# Nanobody variants against a bacterial CPCC family cysteine-rich protein

Target, a bacterial CPCC family cysteine-rich protein: MIQSSSVCCPCCGHRTLRERGAFEICPVCFWQDDGQDEHNAAESLGGPNEISLSEGRSNYKLFGASRRQDLTHVRLPRPDERVGDA

Starting nanobody (the binder and first template, numbered sequentially): EVQLLESGGGLVQAGDSLRLSCAASGRTSSLYNMGWFRQAPGKEREFVAAIRWRSGNTYYADSVKGRFTISRDNAKNTVYLQMNSLKPEDTAIYYCAAVLVTPDPDYGGTIVESYWGQGTQVTVSS

Folding the sequences together gives this model.
């Protein structure tokens, strides 16, 4: 990998992104960070995920990926990607 | 490794058109998608447009739908952004991005790599 992860994915919460809003795909939940955040989480913004961030978050909790079609792409978070679930 | 070279930025007037190009070089066989994001002074970075490499499906931020068109040339590994009806609020540095996705043979899932260009300035005067 060229750069280390330092920020949390807005969908799954794991530390898998270099920076927010930079078009990165989270390897854990496969959400592509198009810049959605809390203020527009309920809306689909036309981005490549095709669903809202709120829907992606719910999907991750339910079956472990942002979208069901991405289940073959995802993986469990590595220890250094976990933020601690306190 | 992938390197991205953007070109085509400049200074134009409101209502004008401009075409950006982004050529990918290096290890491009695993391209998943390419796209554009932009950052205006004092504002957060925002998604503009993307194209899924294999399918050709396109995606646009609501603020640019109907005015911008993303396209690709597979032979050149190049993505284009045609920007029509430009407005002063389109003024920003435009960054090309590419995402590569390969199967992880050891641990399941995929290896995801992201690359960005250095950006090209687009300035739209009123």
């Amino acid at each position: 990998m060229i750069q280390s992860s330092s920020v949390c994915c807005p969908c799954c919460g794991h530390r898998t992104l270099r920076e927010r809003g930079a078009f990165e795909i989270c390897p854990v939940c496969f959400w592509q960070d198009d810049g959605q955040d809390e203020h527009n989480a309920a809306e689909s913004l036309g981005g490549p995920n095709e669903i809202s961030l709120s829907e992606g978050r719910s999907n991750y909790k339910l079956f472990g990926a942002s979208r069901r079609q991405d289940l073959t792409h995802v993986r469990l978070p590595r220890p250094d990607e976990r933020v601690g679930d306190a | 490794e992938v390197q991205l070279l953007e070109s085509g930025g400049g200074l134009v007037q409101a209502g004008d058109s401009l075409r950006l190009s982004c050529a990918a070089s290096g290890r491009t066989s695993s391209l998943y998608n390419m796209g554009w994001f932009r950052q205006a002074p004092g504002k957060e970075r925002e998604f503009v447009a993307a194209i899924r490499w294999r399918s050709g499906n396109t995606y646009y931020a609501d603020s640019v739908k109907g005015r911008f068109t993303i396209s690709r040339d597979n032979a050149k590994n190049t993505v284009y952004l045609q920007m029509n009806s430009l407005k002063p609020e389109d003024t920003a540095i435009y960054y090309c991005a590419a995402v590569l996705v390969t199967p992880d043979p050891d641990y399941g899932g995929t290896i995801v790599e992201s690359y960005w260009g250095q950006g090209t300035q687009v300035t739209v005067s009123s």

All structures and outcomes are computed rather than measured, with binding predicted from a model's scoring of the interface.

## Round 1: methionine 34 to proline, valine 101 to glutamate

In the binder, Met34 of CDR1 grazes target Phe23, and Val101 of CDR3 rests against target Phe30. The predicted effect of the two changes is strongly negative, and no reliable complex emerges. Proline may distort the backbone, or glutamate may place a charge against an aromatic surface.

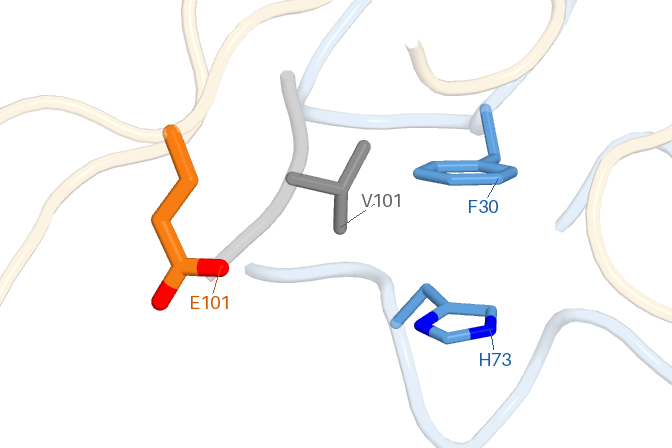
Valine 101 to glutamate, overlaid on the template's pose near target Phe30 and His73, with the old side chain gray, the new one orange and target residues blue. Throughout, dashed lines are the polar contacts of just the one model drawn; the discussion ignores those that don't recur across predictions.

## Round 2: asparagine 33 to threonine, arginine 52 to tyrosine

Binder Asn33 lies against target Phe23 and hydrogen-bonds to target Gln32, while Arg52 in CDR2 has no stable partner. Predicted binding is much weaker, and the pose is uncertain. The shorter threonine may fail to reach Gln32, although the new tyrosine could also interfere.

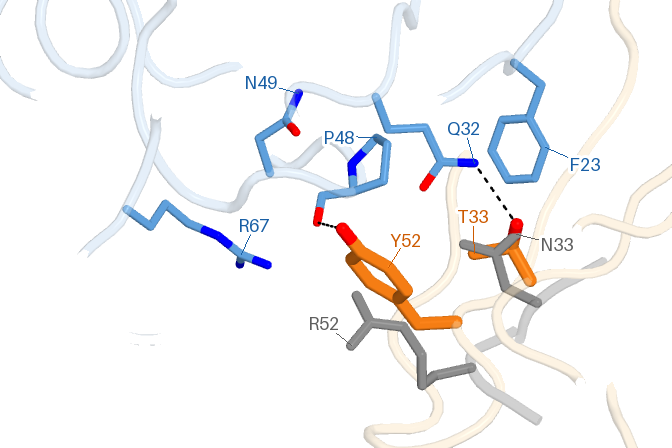
Asparagine 33 to threonine and arginine 52 to tyrosine, with target Phe23, Gln32 and Arg67.

## Round 3: tyrosine 59 to arginine, glycine 108 to serine

Binder Tyr59 in CDR2 covers target Gly47, Pro48 and Glu50, hydrogen-bonding to the last, and Gly108 in CDR3 brushes target Arg75. The variant is inferior by the score. Arg59 keeps the same neighbors and forms a salt bridge with Glu50, while Ser108 skims target Val74 and Arg75. An exposed charge pair may be poor compensation for a ring lying on proline.

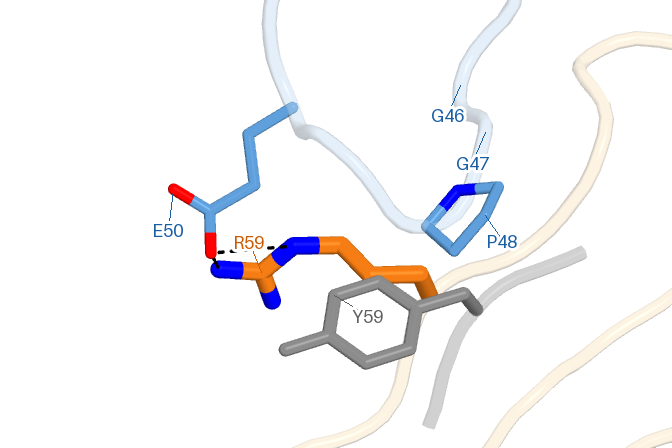
Tyrosine 59 to arginine, with target Gly47, Pro48 and Glu50.

## Round 4: tyrosine 32 to leucine, serine 114 to glutamine

Binder Tyr32 in CDR1 contacts target Ile25 and Phe30, and the backbone of Ser114 in CDR3 hydrogen-bonds to target Arg18. Predicted affinity decreases sharply, with no dependable placement of the binder. Leucine may cover the hydrophobic pair less well than a ring, or glutamine may fit poorly.

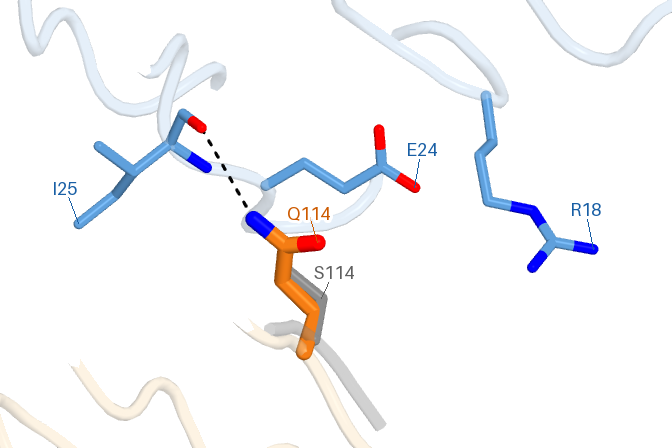
Serine 114 to glutamine, with target Arg18, Glu24 and Ile25.

## Round 5: serine 29 to glycine, serine 114 to valine

Binder Ser29 in CDR1 has no lasting target contact, and Ser114 makes its backbone bond to target Arg18. Predicted affinity increases, and this variant becomes the template. Gly29 stays clear of the target, whereas Val114 settles against target Phe23 and Glu24. Binder Val112 loses target Pro27, and binder Trp116 loses its bond to target Ala22. Valine's nonpolar contact with the target strand is a plausible source of the gain, though the change is not tested alone.

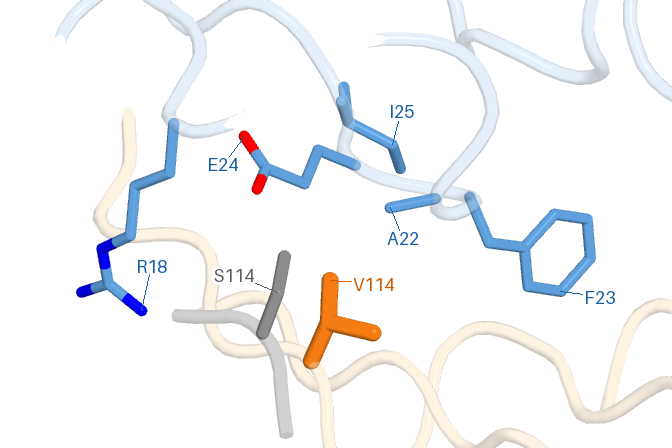
Serine 114 to valine, with target Arg18, Phe23 and Glu24.

## Round 6: tyrosine 32 to phenylalanine, threonine 110 to tryptophan

Binder Tyr32 touches target Ile25 and Phe30. Thr110 in CDR3 sits against target His73 and hydrogen-bonds to its backbone, including a main-chain pairing. The variant is far inferior by the score. Phe32 retains both neighbors, but Trp110, while still touching His73, trades those bonds for one to the backbone of target Thr72. The indole may be too bulky to let the two backbones meet.

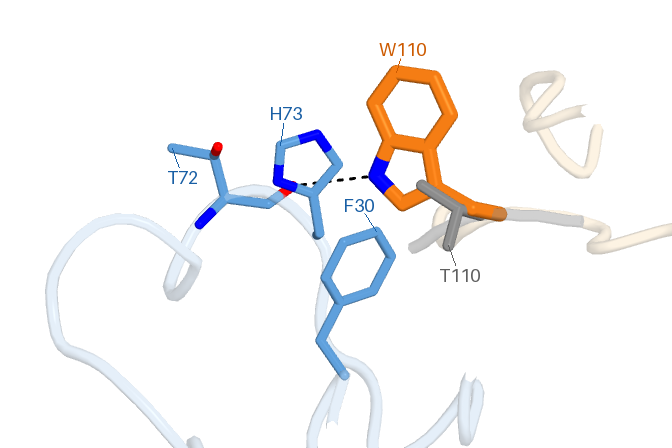
Threonine 110 to tryptophan, with target Phe30, Thr72 and His73.

## Round 7: asparagine 33 to glycine, valine 112 to proline

Binder Asn33 engages target Phe23 and Gln32, and Val112 in CDR3 touches target Ile25. The predicted effect is strongly negative. Pro112 reaches target Ile25, Pro27 and Phe30, but Gly33 holds no contact, and binder Phe47 loses target Asp34. Because the proline adds contacts, removing the asparagine side chain seems the likelier cause.

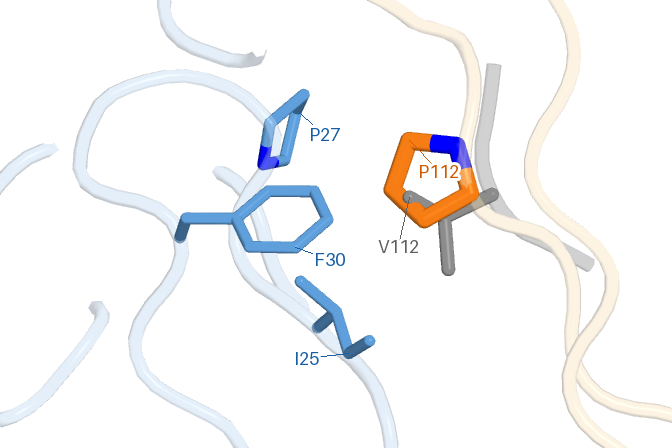
Valine 112 to proline, with target Ile25, Pro27 and Phe30.

## Round 8: alanine 97 to tyrosine, glycine 108 to valine

Binder Ala97 in CDR3 meets target Phe23, and Gly108 lies at the edge of target Arg75. Predicted binding is essentially unchanged, so the template stays. Tyr97 contacts Phe23, and Val108 only grazes target Val74 and Arg75. Binder Trp116 regains its bond to target Ala22, but binder Asn33 and Ala50 lose Phe23, and Phe47 loses target Asp34. The larger ring appears to redistribute contact with little net benefit.

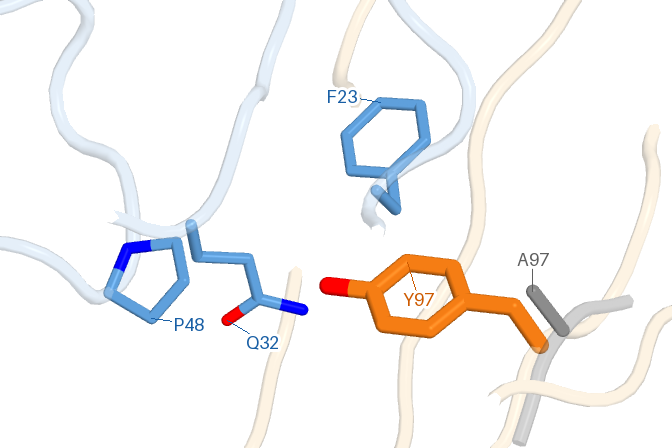
Alanine 97 to tyrosine, with target Phe23, Gln32 and Pro48.

## Round 9: asparagine 33 to serine, threonine 110 to serine

Binder Asn33 hydrogen-bonds to target Gln32 beside Phe23, and Thr110 pairs with target His73. Predicted affinity decreases steeply, and the complex cannot be modelled with confidence. Serine preserves the hydroxyl at position 110 but shortens the reach at position 33, which makes the latter more suspect.

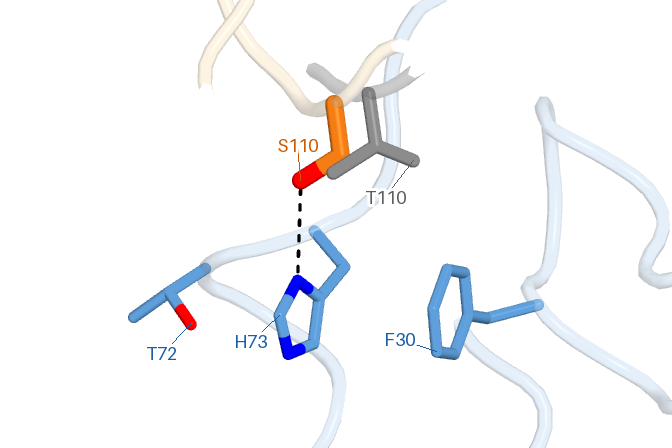
Threonine 110 to serine, with target Phe30, Thr72 and His73.

## Round 10: tyrosine 59 to serine, tyrosine 107 to tryptophan, glycine 108 to threonine, threonine 110 to tyrosine

Binder Tyr59 covers target Gly47, Pro48 and Glu50. In CDR3, Tyr107 leans on target Arg78, Gly108 brushes target Arg75, and Thr110 bonds to target His73. Predicted binding is far weaker, without a trustworthy pose. Losing the ring at 59 or crowding CDR3 could each account for this.

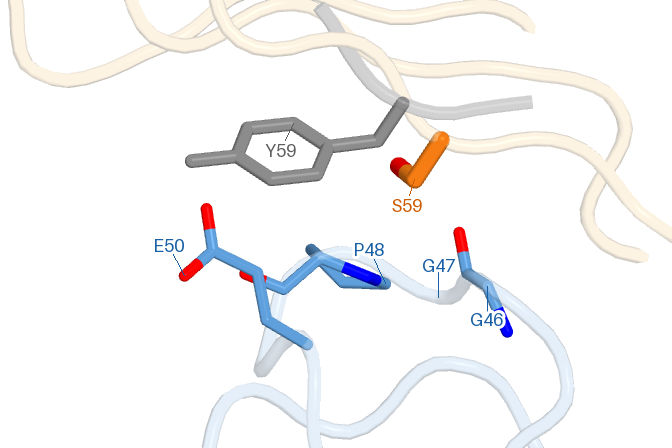
Tyrosine 59 to serine, with target Gly47, Pro48 and Glu50.

## Round 11: valine 99 to isoleucine, valine 112 to proline

Binder Val99 in CDR3 touches target Phe23 and Ile25, and Val112 touches Ile25. The variant is superior by the score and becomes the template. Ile99 keeps only Ile25, while Pro112 spans target Ile25, Pro27 and Phe30.

The pose shifts: binder Tyr32 leaves Ile25 to touch target His73 and hydrogen-bond to target Asp70, binder Arg45 meets Phe23, and binder Asn33 releases Phe23 and Gln32. Proline's wider nonpolar contact may drive the gain. This supports blaming Gly33 in round 7, although the Gln32 bond is evidently dispensable in this pose.

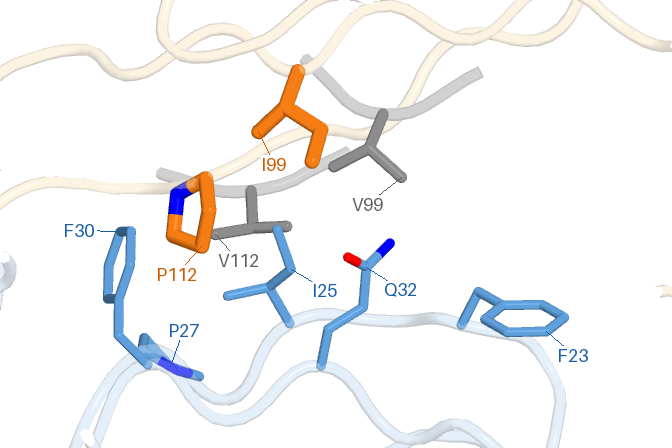
Valine 99 to isoleucine and valine 112 to proline, with target Phe23, Ile25, Pro27 and Phe30.

## Round 12: isoleucine 99 to leucine, tyrosine 107 to leucine, glycine 108 to lysine, glycine 109 to methionine

Binder Ile99 contacts target Ile25, Tyr107 contacts target Arg78, and the two glycines skim the target between His73 and Arg75. The predicted effect is strongly negative, and no convincing pose results. Replacing both glycines may restrict the loop, and lysine brings positive charge toward target arginines, but the four changes cannot be separated.

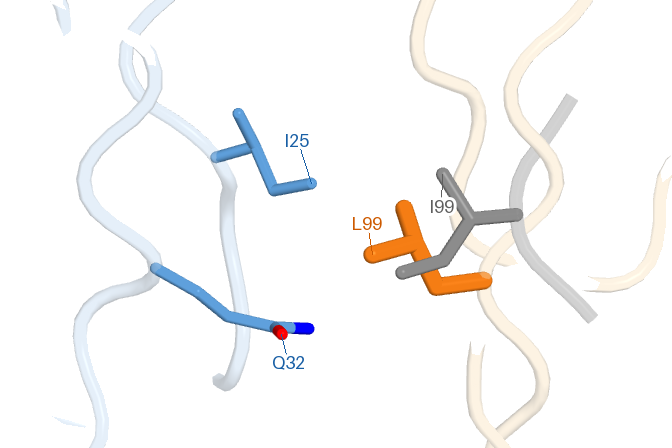
Isoleucine 99 to leucine, with target Ile25 and Gln32.

## Round 13: proline 105 to aspartate, threonine 110 to serine

Binder Pro105 in CDR3 has no regular partner, and Thr110 bonds to target His73. Predicted affinity decreases. Ser110 preserves the His73 interactions, and Asp105 makes no steady contact. The pose moves, returning binder Tyr32 to target Ile25 and binder Asn33 to target Gln32. Local contacts do not explain the decline; the proline may have helped shape the loop.

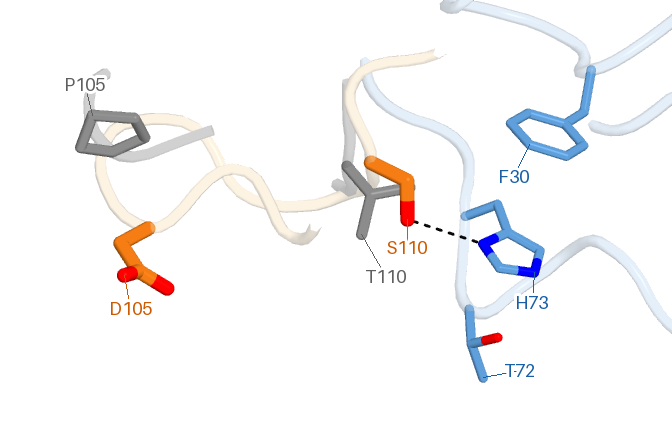
Proline 105 to aspartate and threonine 110 to serine, with target Thr72 and His73.

## Round 14: arginine 52 to asparagine, threonine 110 to histidine

In this template, binder Arg52 touches target Gln69 and lies near the like-charged target Arg67, while Thr110 pairs with target His73. The predicted effect is neutral, and the template is retained. Asn52 removes the charge opposition but scarcely reaches Gln69. His110 keeps the His73 bonds and adds one to the backbone of target Thr72. Position 110 thus seems to tolerate a ring if the main-chain pairing survives.

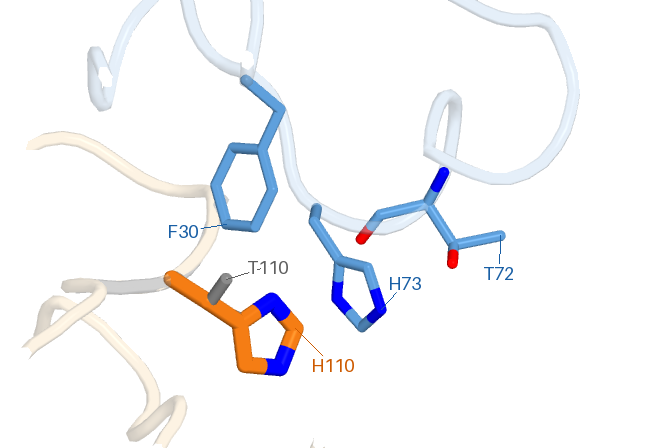
Threonine 110 to histidine, with target Phe30, Thr72 and His73.

## Round 15: tyrosine 107 to phenylalanine, valine 114 to serine

Binder Tyr107 rests on target Arg78, and Val114 now rests on target Ile25. Predicted binding is much weaker. Phe107 still meets Arg78, but Ser114 only brushes target Glu24. Binder Tyr32 returns from target Asp70 and His73 to Ile25, and binder Asn33 recovers its earlier contacts. The result agrees with round 5 in suggesting a preference for valine at 114, though the missing tyrosine hydroxyl may also matter.

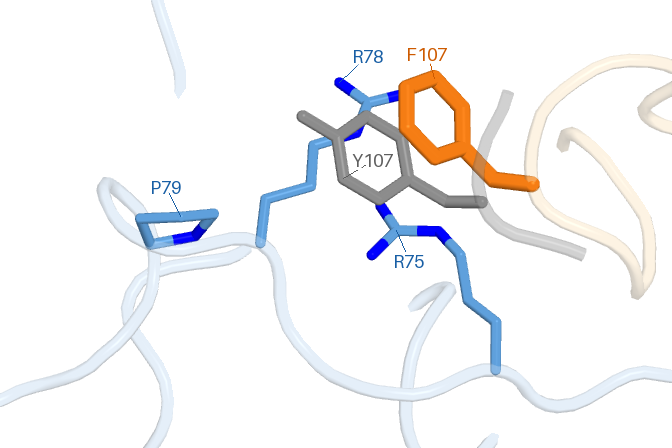
Tyrosine 107 to phenylalanine, with target Arg75, Arg78 and Pro79.

## Round 16: arginine 52 to glycine, tyrosine 59 to tryptophan

Binder Arg52 lies by target Arg67 and Gln69. Tyr59 contacts target Pro48 and Glu50 and bonds to the Pro48 backbone. The variant is markedly inferior by the score. Gly52 has no stable contact, and Trp59 covers target Gly47, Pro48 and Glu50, bonding to Glu50 instead. The binder shifts, and its Tyr32 leaves target Asp70 and His73. Glycine may loosen CDR2, or the larger ring may displace it.

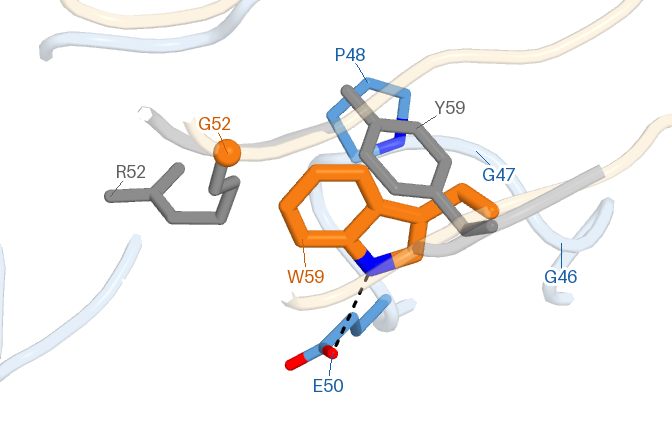
Arginine 52 to glycine and tyrosine 59 to tryptophan, with the template overlaid on the new pose near target Gly47, Pro48 and Glu50.

## Round 17: serine 55 to lysine, isoleucine 99 to valine, proline 103 to arginine, threonine 110 to serine

Binder Ser55 in CDR2 and Pro103 in CDR3 lack steady contacts, Ile99 touches target Ile25, and Thr110 bonds to target His73. The predicted effect is positive, and the variant becomes the template. Val99 contacts both target Phe23 and Ile25, Ser110 keeps the His73 bonds, and neither Lys55 nor Arg103 finds a lasting partner.

The pose shifts, restoring binder Tyr32 to Ile25 and binder Asn33 to Phe23 and Gln32, at the cost of the contacts they and Arg45 had in the previous pose. Similar rearrangements accompanied losses in rounds 13, 15 and 16, so the contacts alone do not identify the helpful change.

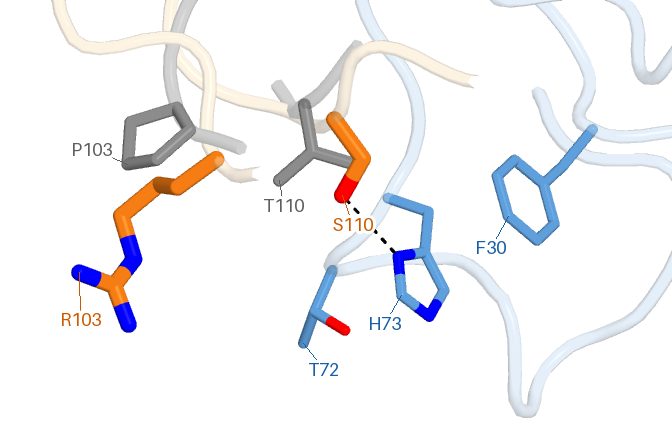
Proline 103 to arginine and threonine 110 to serine, with target Thr72 and His73.

## Round 18: asparagine 33 to glutamate, valine 114 to histidine

Binder Asn33 engages target Phe23 and Gln32, and Val114 contacts target Phe23 and Glu24. Predicted affinity decreases. Glu33 keeps the Gln32 bond, and His114 touches Glu24 and bonds to the backbone of target Ile25, but neither retains Phe23. Binder Ala50 also loses Phe23, although Phe47 gains it, and binder Tyr32 loses target Phe30. Reduced coverage of these aromatic residues probably outweighs the new polar contacts.

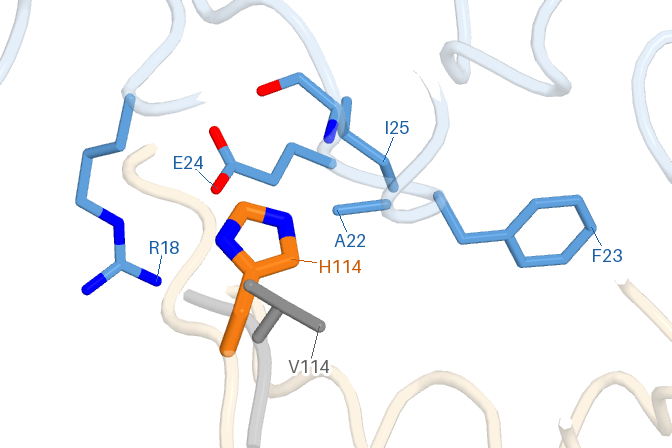
Valine 114 to histidine, with target Phe23, Glu24 and Ile25.

## The final design and what the target favors

The best design is that of round 17, which carries Gly29, Lys55, Arg103, Ser110, Pro112 and Val114. It has a confidently modelled interface and far stronger predicted binding than the starting nanobody.

Final sequence: EVQLLESGGGLVQAGDSLRLSCAASGRTGSLYNMGWFRQAPGKEREFVAAIRWRKGNTYYADSVKGRFTISRDNAKNTVYLQMNSLKPEDTAIYYCAAVLVTRDPDYGGSIPEVYWGQGTQVTVSS

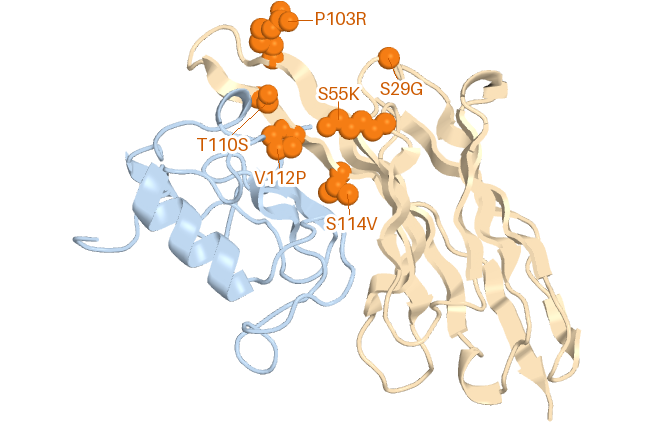
The final complex, with the target pale blue, the binder pale orange and side chains that differ from the start as orange spheres.

The predictions favor close nonpolar coverage of target Phe23, Ile25, Pro27 and Phe30. Compact binder side chains supply much of it: alanine at 50 and 97, valine at 99, 101 and 114, and proline at 112, alongside aromatic Tyr32 and Phe37. They also favor Asn33, which combines contact with Phe23 and a bond to target Gln32, and Tyr59, which lies over target Pro48 and bonds to Glu50. Position 110 appears to need a side chain that permits backbone pairing with target His73, as serine, threonine and histidine can. The binder's framework completes the site, with Arg45 paired to target Glu19, Phe47 on target Asp34, Gly47 and Pro48, and Tyr60 and Trp116 bonded to the backbones of target Gly46 and Ala22.

Because changes always come in combination, single-residue preferences remain inferences. The predictions argue against replacing binder Asn33 or Tyr59, placing polar residues at 114 or very bulky ones at 110, and giving up nonpolar contact for an extra hydrogen bond or salt bridge.